Q: How does a binder grip a surface where tyrosine rings and a histidine lie beside a cluster of acidic side chains? That is the problem posed by this DUF3219 domain-containing protein from Bacilli.

The target: MEVVLNELKLDAQNVKEEIREDKGKIRKFIAFDFKVHSDDYHDVTTELYKNDFLVRVPERNLEFQAVIHNYSTSVTDLYVQDAVGDFKLELIEK

The starting minibinder, our first baseline: SEEEKRQQVIELLSRVFRAMMSILAERAEEEEGSEKGEEYKKKVKAYGETEGTLEGRSLKELIILFAIAYDFLALLSKEKAEEYLKEYEEIMNQ

Co-folded model of the target and the binder:
């Protein structure tokens, strides 16, 4: 499933939408997994470091402004050259 | 204090980004005159720009940024990444 963060297109898996309460406000929340090849990881990380995204999921007709709620990785081959990293990202509406 | 931790994490992240920039600068020199070498130079510049934004980030945000930075540094140098993770853990366990 395609998830787009600003202009960064990710092939996302396990896409989960929720409605969350944060500081008394109701906010959209999205969690998903995605893969990054070692050749692309600097482009991915420098975009993530902005921590300010227009999130789009065309397949679900979803669009909202978000920041990172949580980040983690589940990498079995992280330290292997030319490795593919598996990452989990959680975004919450601004 | 939380502000002391914030300043220590900023300092640590700055060192992590400079380690990444140093590694990428060496690769750019090895690939001088090629398209790949120019891409390495762009990545060095992007990390430098990100480093310039750290002072404005909250501790919560810096914790997330360190997790991302550690994972990608580990792809470049496992030894360096492990040294910085140990230092990070010492800061956070104060």
């Amino acid at each position: 499933m395609e998830v787009v963060l600003n202009e960064l297109k990710l092939d996302a898996q396990n896409v989960k939408e929720e409605i969350r309460e944060d500081k008394g406000k109701i906010r959209k929340f999205i969690a998903f997994d995605f893969k990054v090849h070692s050749d692309d990881y600097h482009d991915v990380t420098t975009e993530l470091y902005k921590n300010d995204f227009l999130v789009r999921v065309p397949e679900r007709n979803l669009e909202f402004q978000a920041v990172i709620h949580n980040y983690s990785t589940s990498v079995t081959d992280l330290y292997v050259q030319d490795a593919v990293g598996d990452f989990k990202l959680e975004l919450i509406e601004k | 204090s939380e502000e002391e931790k914030r300043q220590q994490v900023i300092e640590l992240l700055s060192r992590v980004f400079r380690a990444m920039m140093s590694i990428l600068a060496e690769r750019a020199e090895e690939e001088e005159g090629s398209e790949k070498g120019e891409e390495y130079k762009k990545k060095v510049k992007a990390y430098g720009e990100t480093e310039g934004t750290l002072e404005g980030r909250s501790l919560k945000e810096l914790i997330i940024l360190f997790a991302i930075a550690y994972d990608f540094l580990a792809l470049l140098s496992k030894e360096k990444a492990e040294e910085y993770l140990k230092e990070y853990e010492e800061i956070m366990n104060q």

A: It has to cover the rings while leaving polar groups with partners or access to water. All structures and binding effects here come from computation rather than measurement.

Q: Binder Leu65, in helix 3, rests against target Tyr49. Does the L65A candidate retain, exceed or fall short of the baseline's binding?

A: It is predicted to fall short. No reliable bound arrangement emerges, but alanine is probably too small to cover the ring as leucine does.

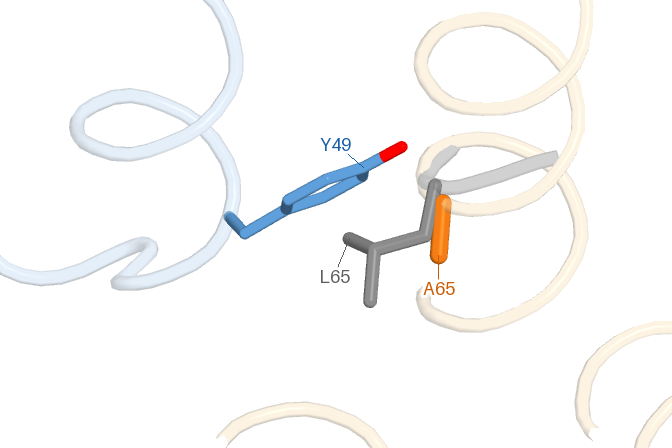
L65A beside target Tyr49, with the old side chain gray, the new one orange and target residues blue. In every panel, a dashed line is a polar contact in that particular model; a bond that most other predictions lack is treated as absent in the text.

Q: Binder Asp71, in helix 3, hydrogen-bonds to target Tyr71 and touches target Thr73. Is the binder improved by D71S?

A: It appears not; predicted binding hardly changes, so aspartate stays. Serine only grazes target Tyr41, Tyr71 and Leu78, suggesting that the hydrogen bond is dispensable.

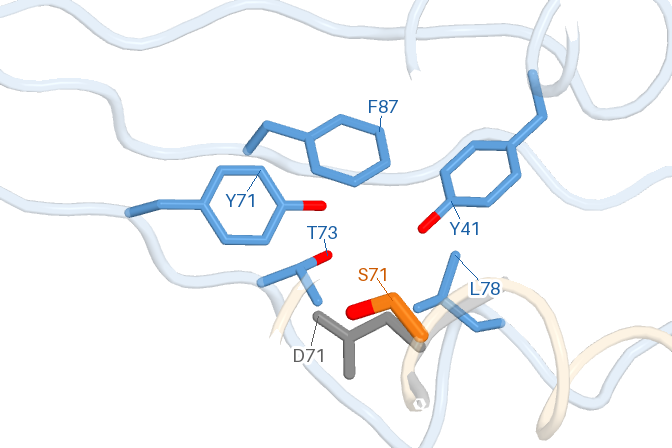
D71S among target Tyr41, Tyr71, Thr73 and Leu78.

Q: Characterise the outcome of D71Q, which replaces that same partner of target Tyr71.

A: Impaired binding is predicted. The candidate cannot be placed with confidence; the longer glutamine may fit poorly against the target's strand.

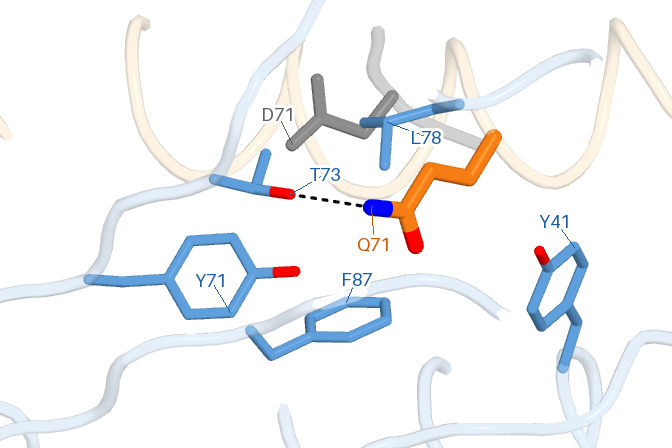
D71Q among target Tyr41, Tyr71, Thr73 and Phe87.

Q: The binder's loop residue Arg57 hydrogen-bonds to the backbone of target Tyr49. Give me a call on R57E with D71W: keep, cut, or indifferent?

A: Cut; computed binding worsens, and the binder's placement is uncertain. Glutamate cannot donate arginine's hydrogen bond and tryptophan may crowd the strand, but either mutation could be responsible.

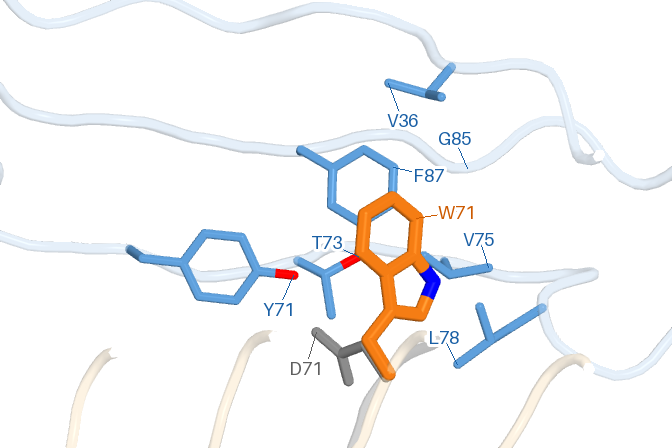
D71W laid onto the baseline's pose, near target Tyr71, Thr73, Val75 and Phe87.

Q: Binder Ala67, in helix 3, touches target Tyr71. Does A67L retain, exceed or fall short of baseline binding?

A: It retains it in the predictions, and alanine stays. Leucine meets the same ring, so its extra carbons seem to add little.

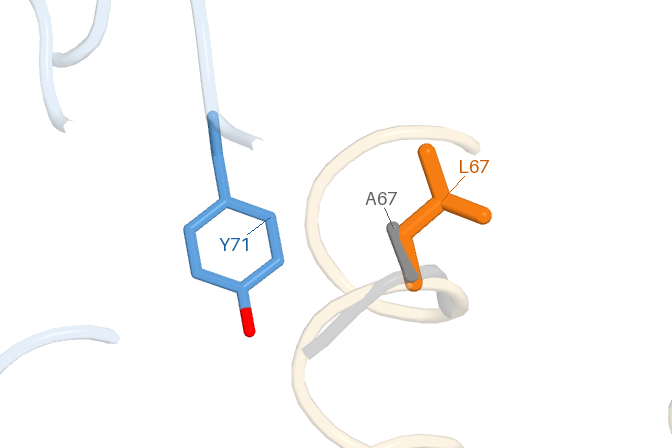
A67L beside target Tyr71.

Q: Binder Lys43, in helix 2, lies against target His42. Is the binder improved by K43W?

A: It appears so, by a large predicted margin, and this becomes the baseline. Tryptophan keeps the histidine contact and hydrogen-bonds to target Asp43, which also gains a salt bridge from binder Lys42. The indole probably suits this spot by offering both a broad face and an NH donor.

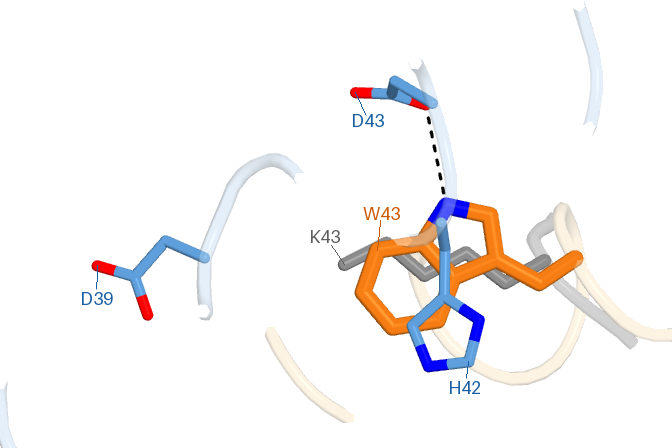
K43W near target Asp39, His42 and Asp43.

Q: Binder Glu39, in helix 2, has no lasting target contact, while Phe72, in helix 3, meets target Tyr41. Characterise E39R with F72A.

A: Improved binding is predicted, and both mutations enter the baseline. Arginine forms salt bridges with target Asp40 and Asp43 and hydrogen-bonds to the backbone of target Asp39. Alanine touches target Thr45, while binder Leu24 slips off target His42. Reversing a negative charge beside the acidic cluster plausibly helps, but the two effects are not separated.

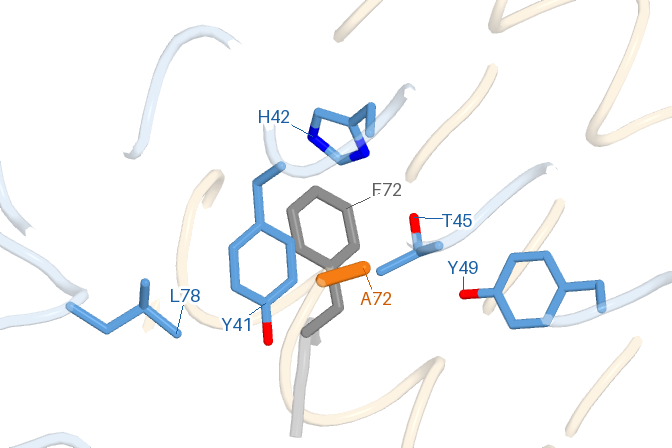
F72A near target Tyr41, His42, Thr45 and Tyr49.

Q: Binder Asp71 now hydrogen-bonds to target Tyr71 and Thr73 and touches target Tyr41 and Leu78. Your call on D71L: keep, cut, or indifferent?

A: Cut; modelled binding worsens. Leucine contacts target Tyr41, Thr73 and Phe87 without hydrogen bonds. Since serine is tolerated and glutamine is not, the position seems to prefer something both short and polar.

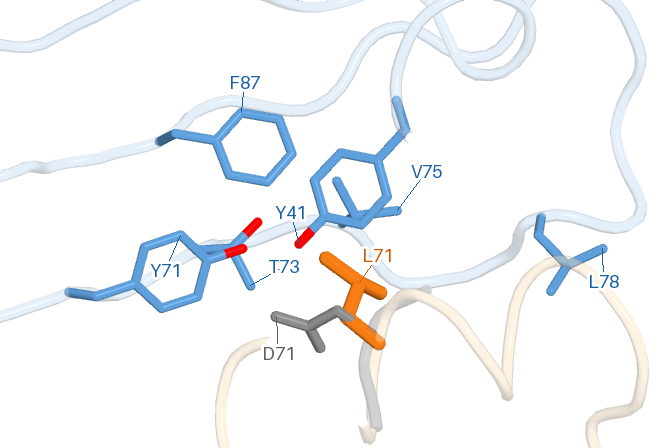
D71L among target Tyr41, Tyr71, Thr73 and Phe87.

Q: Binder Glu61, in helix 3, hydrogen-bonds to target Asn51. Does E61D retain, exceed or fall short of baseline binding?

A: It falls short in the predictions. The hydrogen bond survives, but binder Ile68 loses contact with target Leu48. Perhaps the shorter side chain reaches its partner only by shifting the helix.

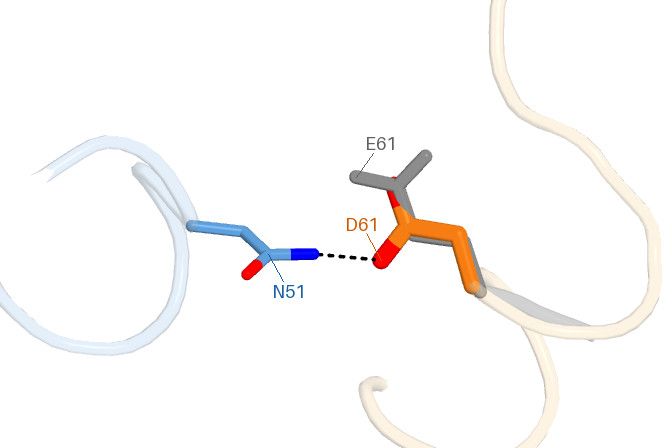
E61D beside target Asn51.

Q: Binder Lys78, in helix 4, leans on target Tyr79. Is the binder improved by K78L?

A: It appears so; computed binding improves, and leucine joins the baseline. It meets the same loop tyrosine, probably covering the ring without the cost of partly burying a charge.

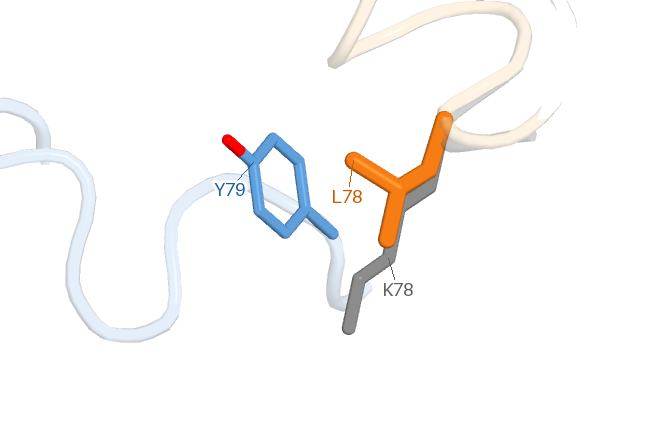
K78L beside target Tyr79.

Q: Binder Ile68, in helix 3, nestles among target Thr45, Leu48, Tyr49 and Tyr71. Characterise the outcome of I68Y.

A: Severely impaired binding is predicted. Tyrosine loses target Thr45, while binder Ile64 and Ala67 come away from target Ile68 and Tyr71, respectively. The larger ring likely wedges the helix off the target's strand.

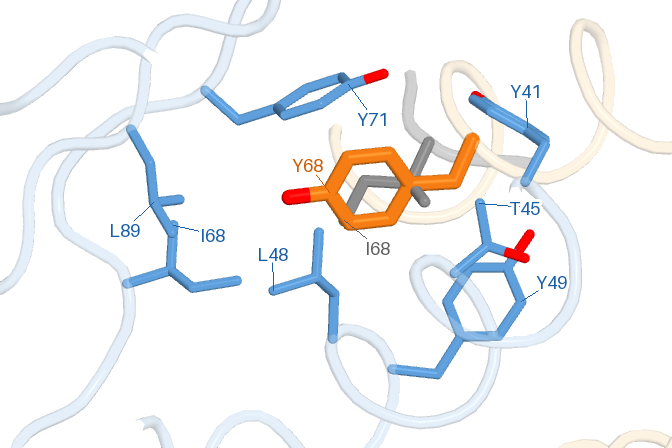
I68Y among target Thr45, Leu48, Tyr49 and Tyr71.

Q: In binder helix 2, Trp43 contacts target His42 and Asp43, and Thr50 touches target Tyr49. Give me a call on W43Y with T50V.

A: Indifferent; predicted binding is flat, and the baseline stands. Tyrosine preserves the packing and the hydrogen bond to target Asp43, and valine still meets target Tyr49. Both look like adequate substitutes, though opposing effects could cancel.

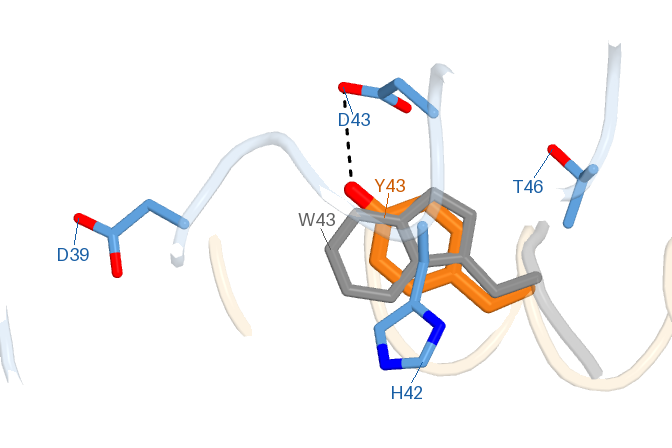
W43Y near target Asp39, His42, Asp43 and Thr46.

Q: Binder Ala74, in helix 3, touches target Tyr79. Does A74P retain, exceed or fall short of baseline binding?

A: It is expected to retain it, and alanine stays. Proline merely brushes target Leu78 and Tyr79, and binder Ala72 and Leu75 lose some packing. The contacts do not explain why this is tolerated.

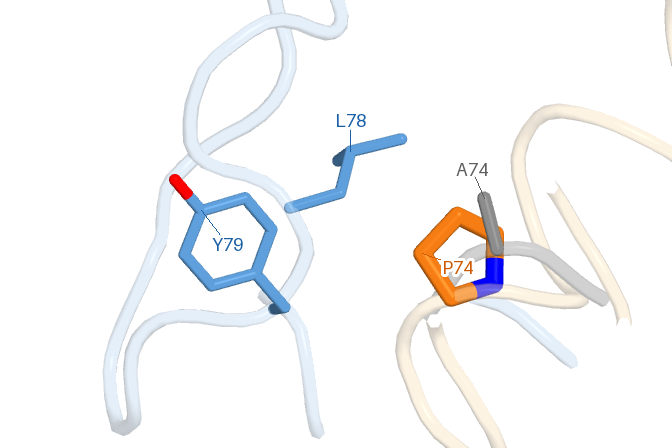
A74P near target Leu78 and Tyr79.

Q: The binder's loop residue Ser34 makes no consistent contact with the target. Is the binder improved by S34T?

A: It appears not; computed binding is about the same, so serine stays. Threonine also sits clear of the target, which probably accounts for that.

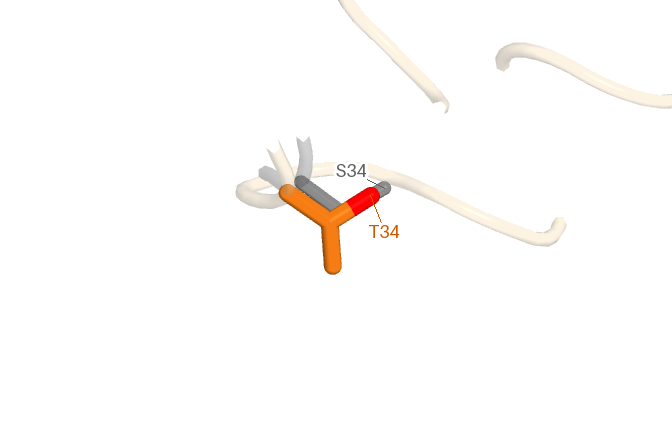
S34T, with no target residue close enough to draw.

Q: Characterise E61Q, where the binder's glutamate touches and hydrogen-bonds to target Asn51.

A: Greatly impaired binding is predicted. Glutamine scarcely reaches the asparagine, and the salt bridge from binder Lys42 to target Asp43 disappears. Taken with E61D, this suggests that both glutamate's length and its carboxylate, a strong hydrogen-bond acceptor, matter.

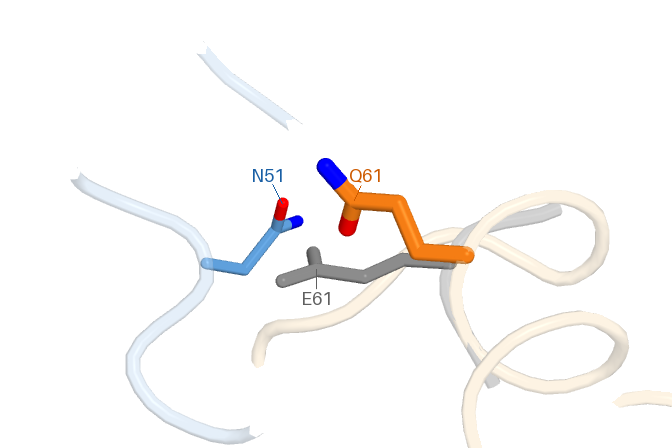
E61Q beside target Asn51.

Q: Binder Phe17, in helix 1, sits against target Tyr49, and binder Arg39 engages target Asp39, Asp40 and Asp43. F17L with R39H: keep, cut, or indifferent?

A: Cut; modelled binding worsens sharply. Leucine still touches the tyrosine, but histidine finds no stable partner. Poorer coverage of the ring, lost contact with the acidic cluster, or both could be responsible.

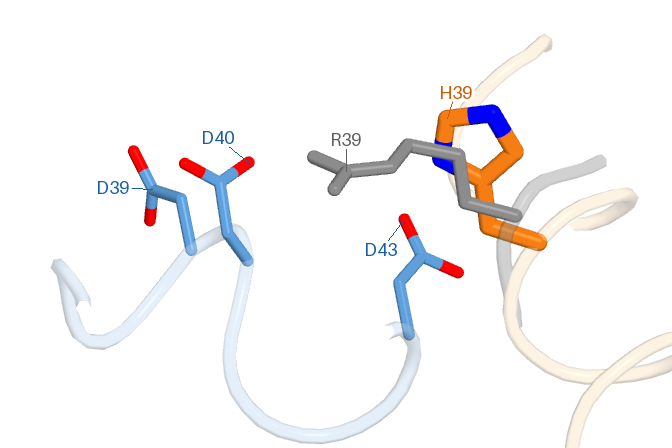
R39H near target Asp39, Asp40 and Asp43.

Q: Binder Leu24, in helix 1, now only skims target His42. Does L24F retain, exceed or fall short of baseline binding?

A: It is predicted to exceed it, and becomes the baseline. Phenylalanine settles against the histidine, probably filling a gap that leucine leaves. Binder Leu65 also regains target Tyr49, and binder Ala72 trades target Thr45 for Tyr41.

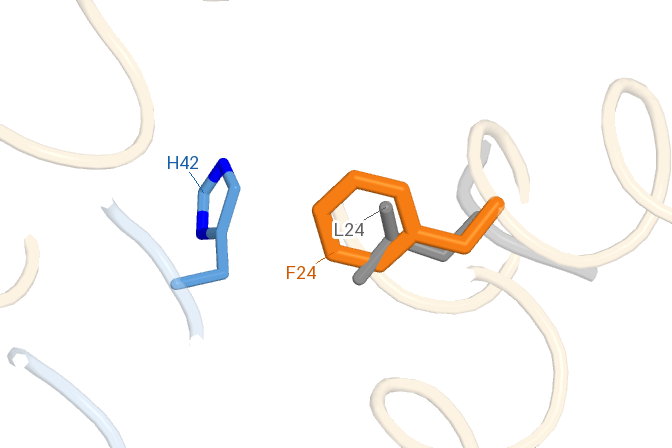
L24F beside target His42.

Q: Binder Arg39 still bridges to target Asp40 and Asp43 and bonds to the backbone of target Asp39. Give me a call on R39M.

A: Indifferent; predicted binding is flat, and arginine stays. Methionine simply rests on target Asp39, so the salt bridges seem unnecessary. The earlier gain from E39R with F72A may owe more to removing glutamate, or to F72A. Likewise, lost salt bridges alone are unlikely to explain the result of F17L with R39H.

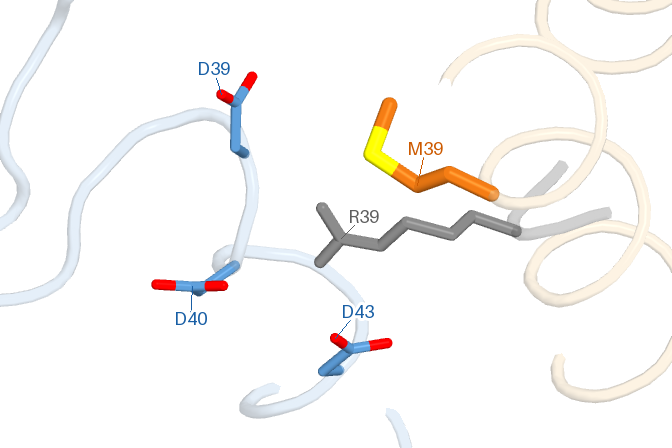
R39M near target Asp39, Asp40 and Asp43.

Q: Which candidate ranks highest overall?

A: The one carrying L24F, E39R, K43W, F72A and K78L. Its predicted binding is far better than the start's, and its interface is modelled with confidence.

Its sequence: SEEEKRQQVIELLSRVFRAMMSIFAERAEEEEGSEKGERYKKWVKAYGETEGTLEGRSLKELIILFAIAYDALALLSLEKAEEYLKEYEEIMNQ

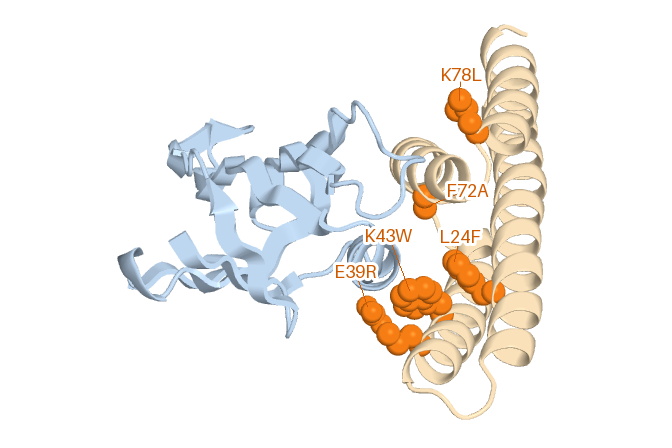
The final complex, with the target pale blue, the binder pale orange and side chains that differ from the start as orange spheres.

Q: What does this target want from a binder?

A: The predictions favor aromatic rings around target His42: phenylalanine at binder position 24 and, at 43, a ring that can also donate a hydrogen bond to target Asp43. Tryptophan there gives the largest gain, and tyrosine looks workable. They also favor leucine over lysine at binder position 78, against target Tyr79.

Around target Tyr49, they favor keeping the snug cover of binder Phe17, Tyr47, Leu65 and Ile68, with direct evidence for the last two. For polar contacts, they favor glutamate at binder position 61, facing target Asn51, and a short polar residue at binder position 71. Beside the acidic cluster, binder position 39 accepts arginine or methionine.

The binder mutations they argue against are shrinking Leu65 to alanine, enlarging Ile68 to tyrosine, shortening or neutralising Glu61, and putting a longer or greasier side chain at position 71.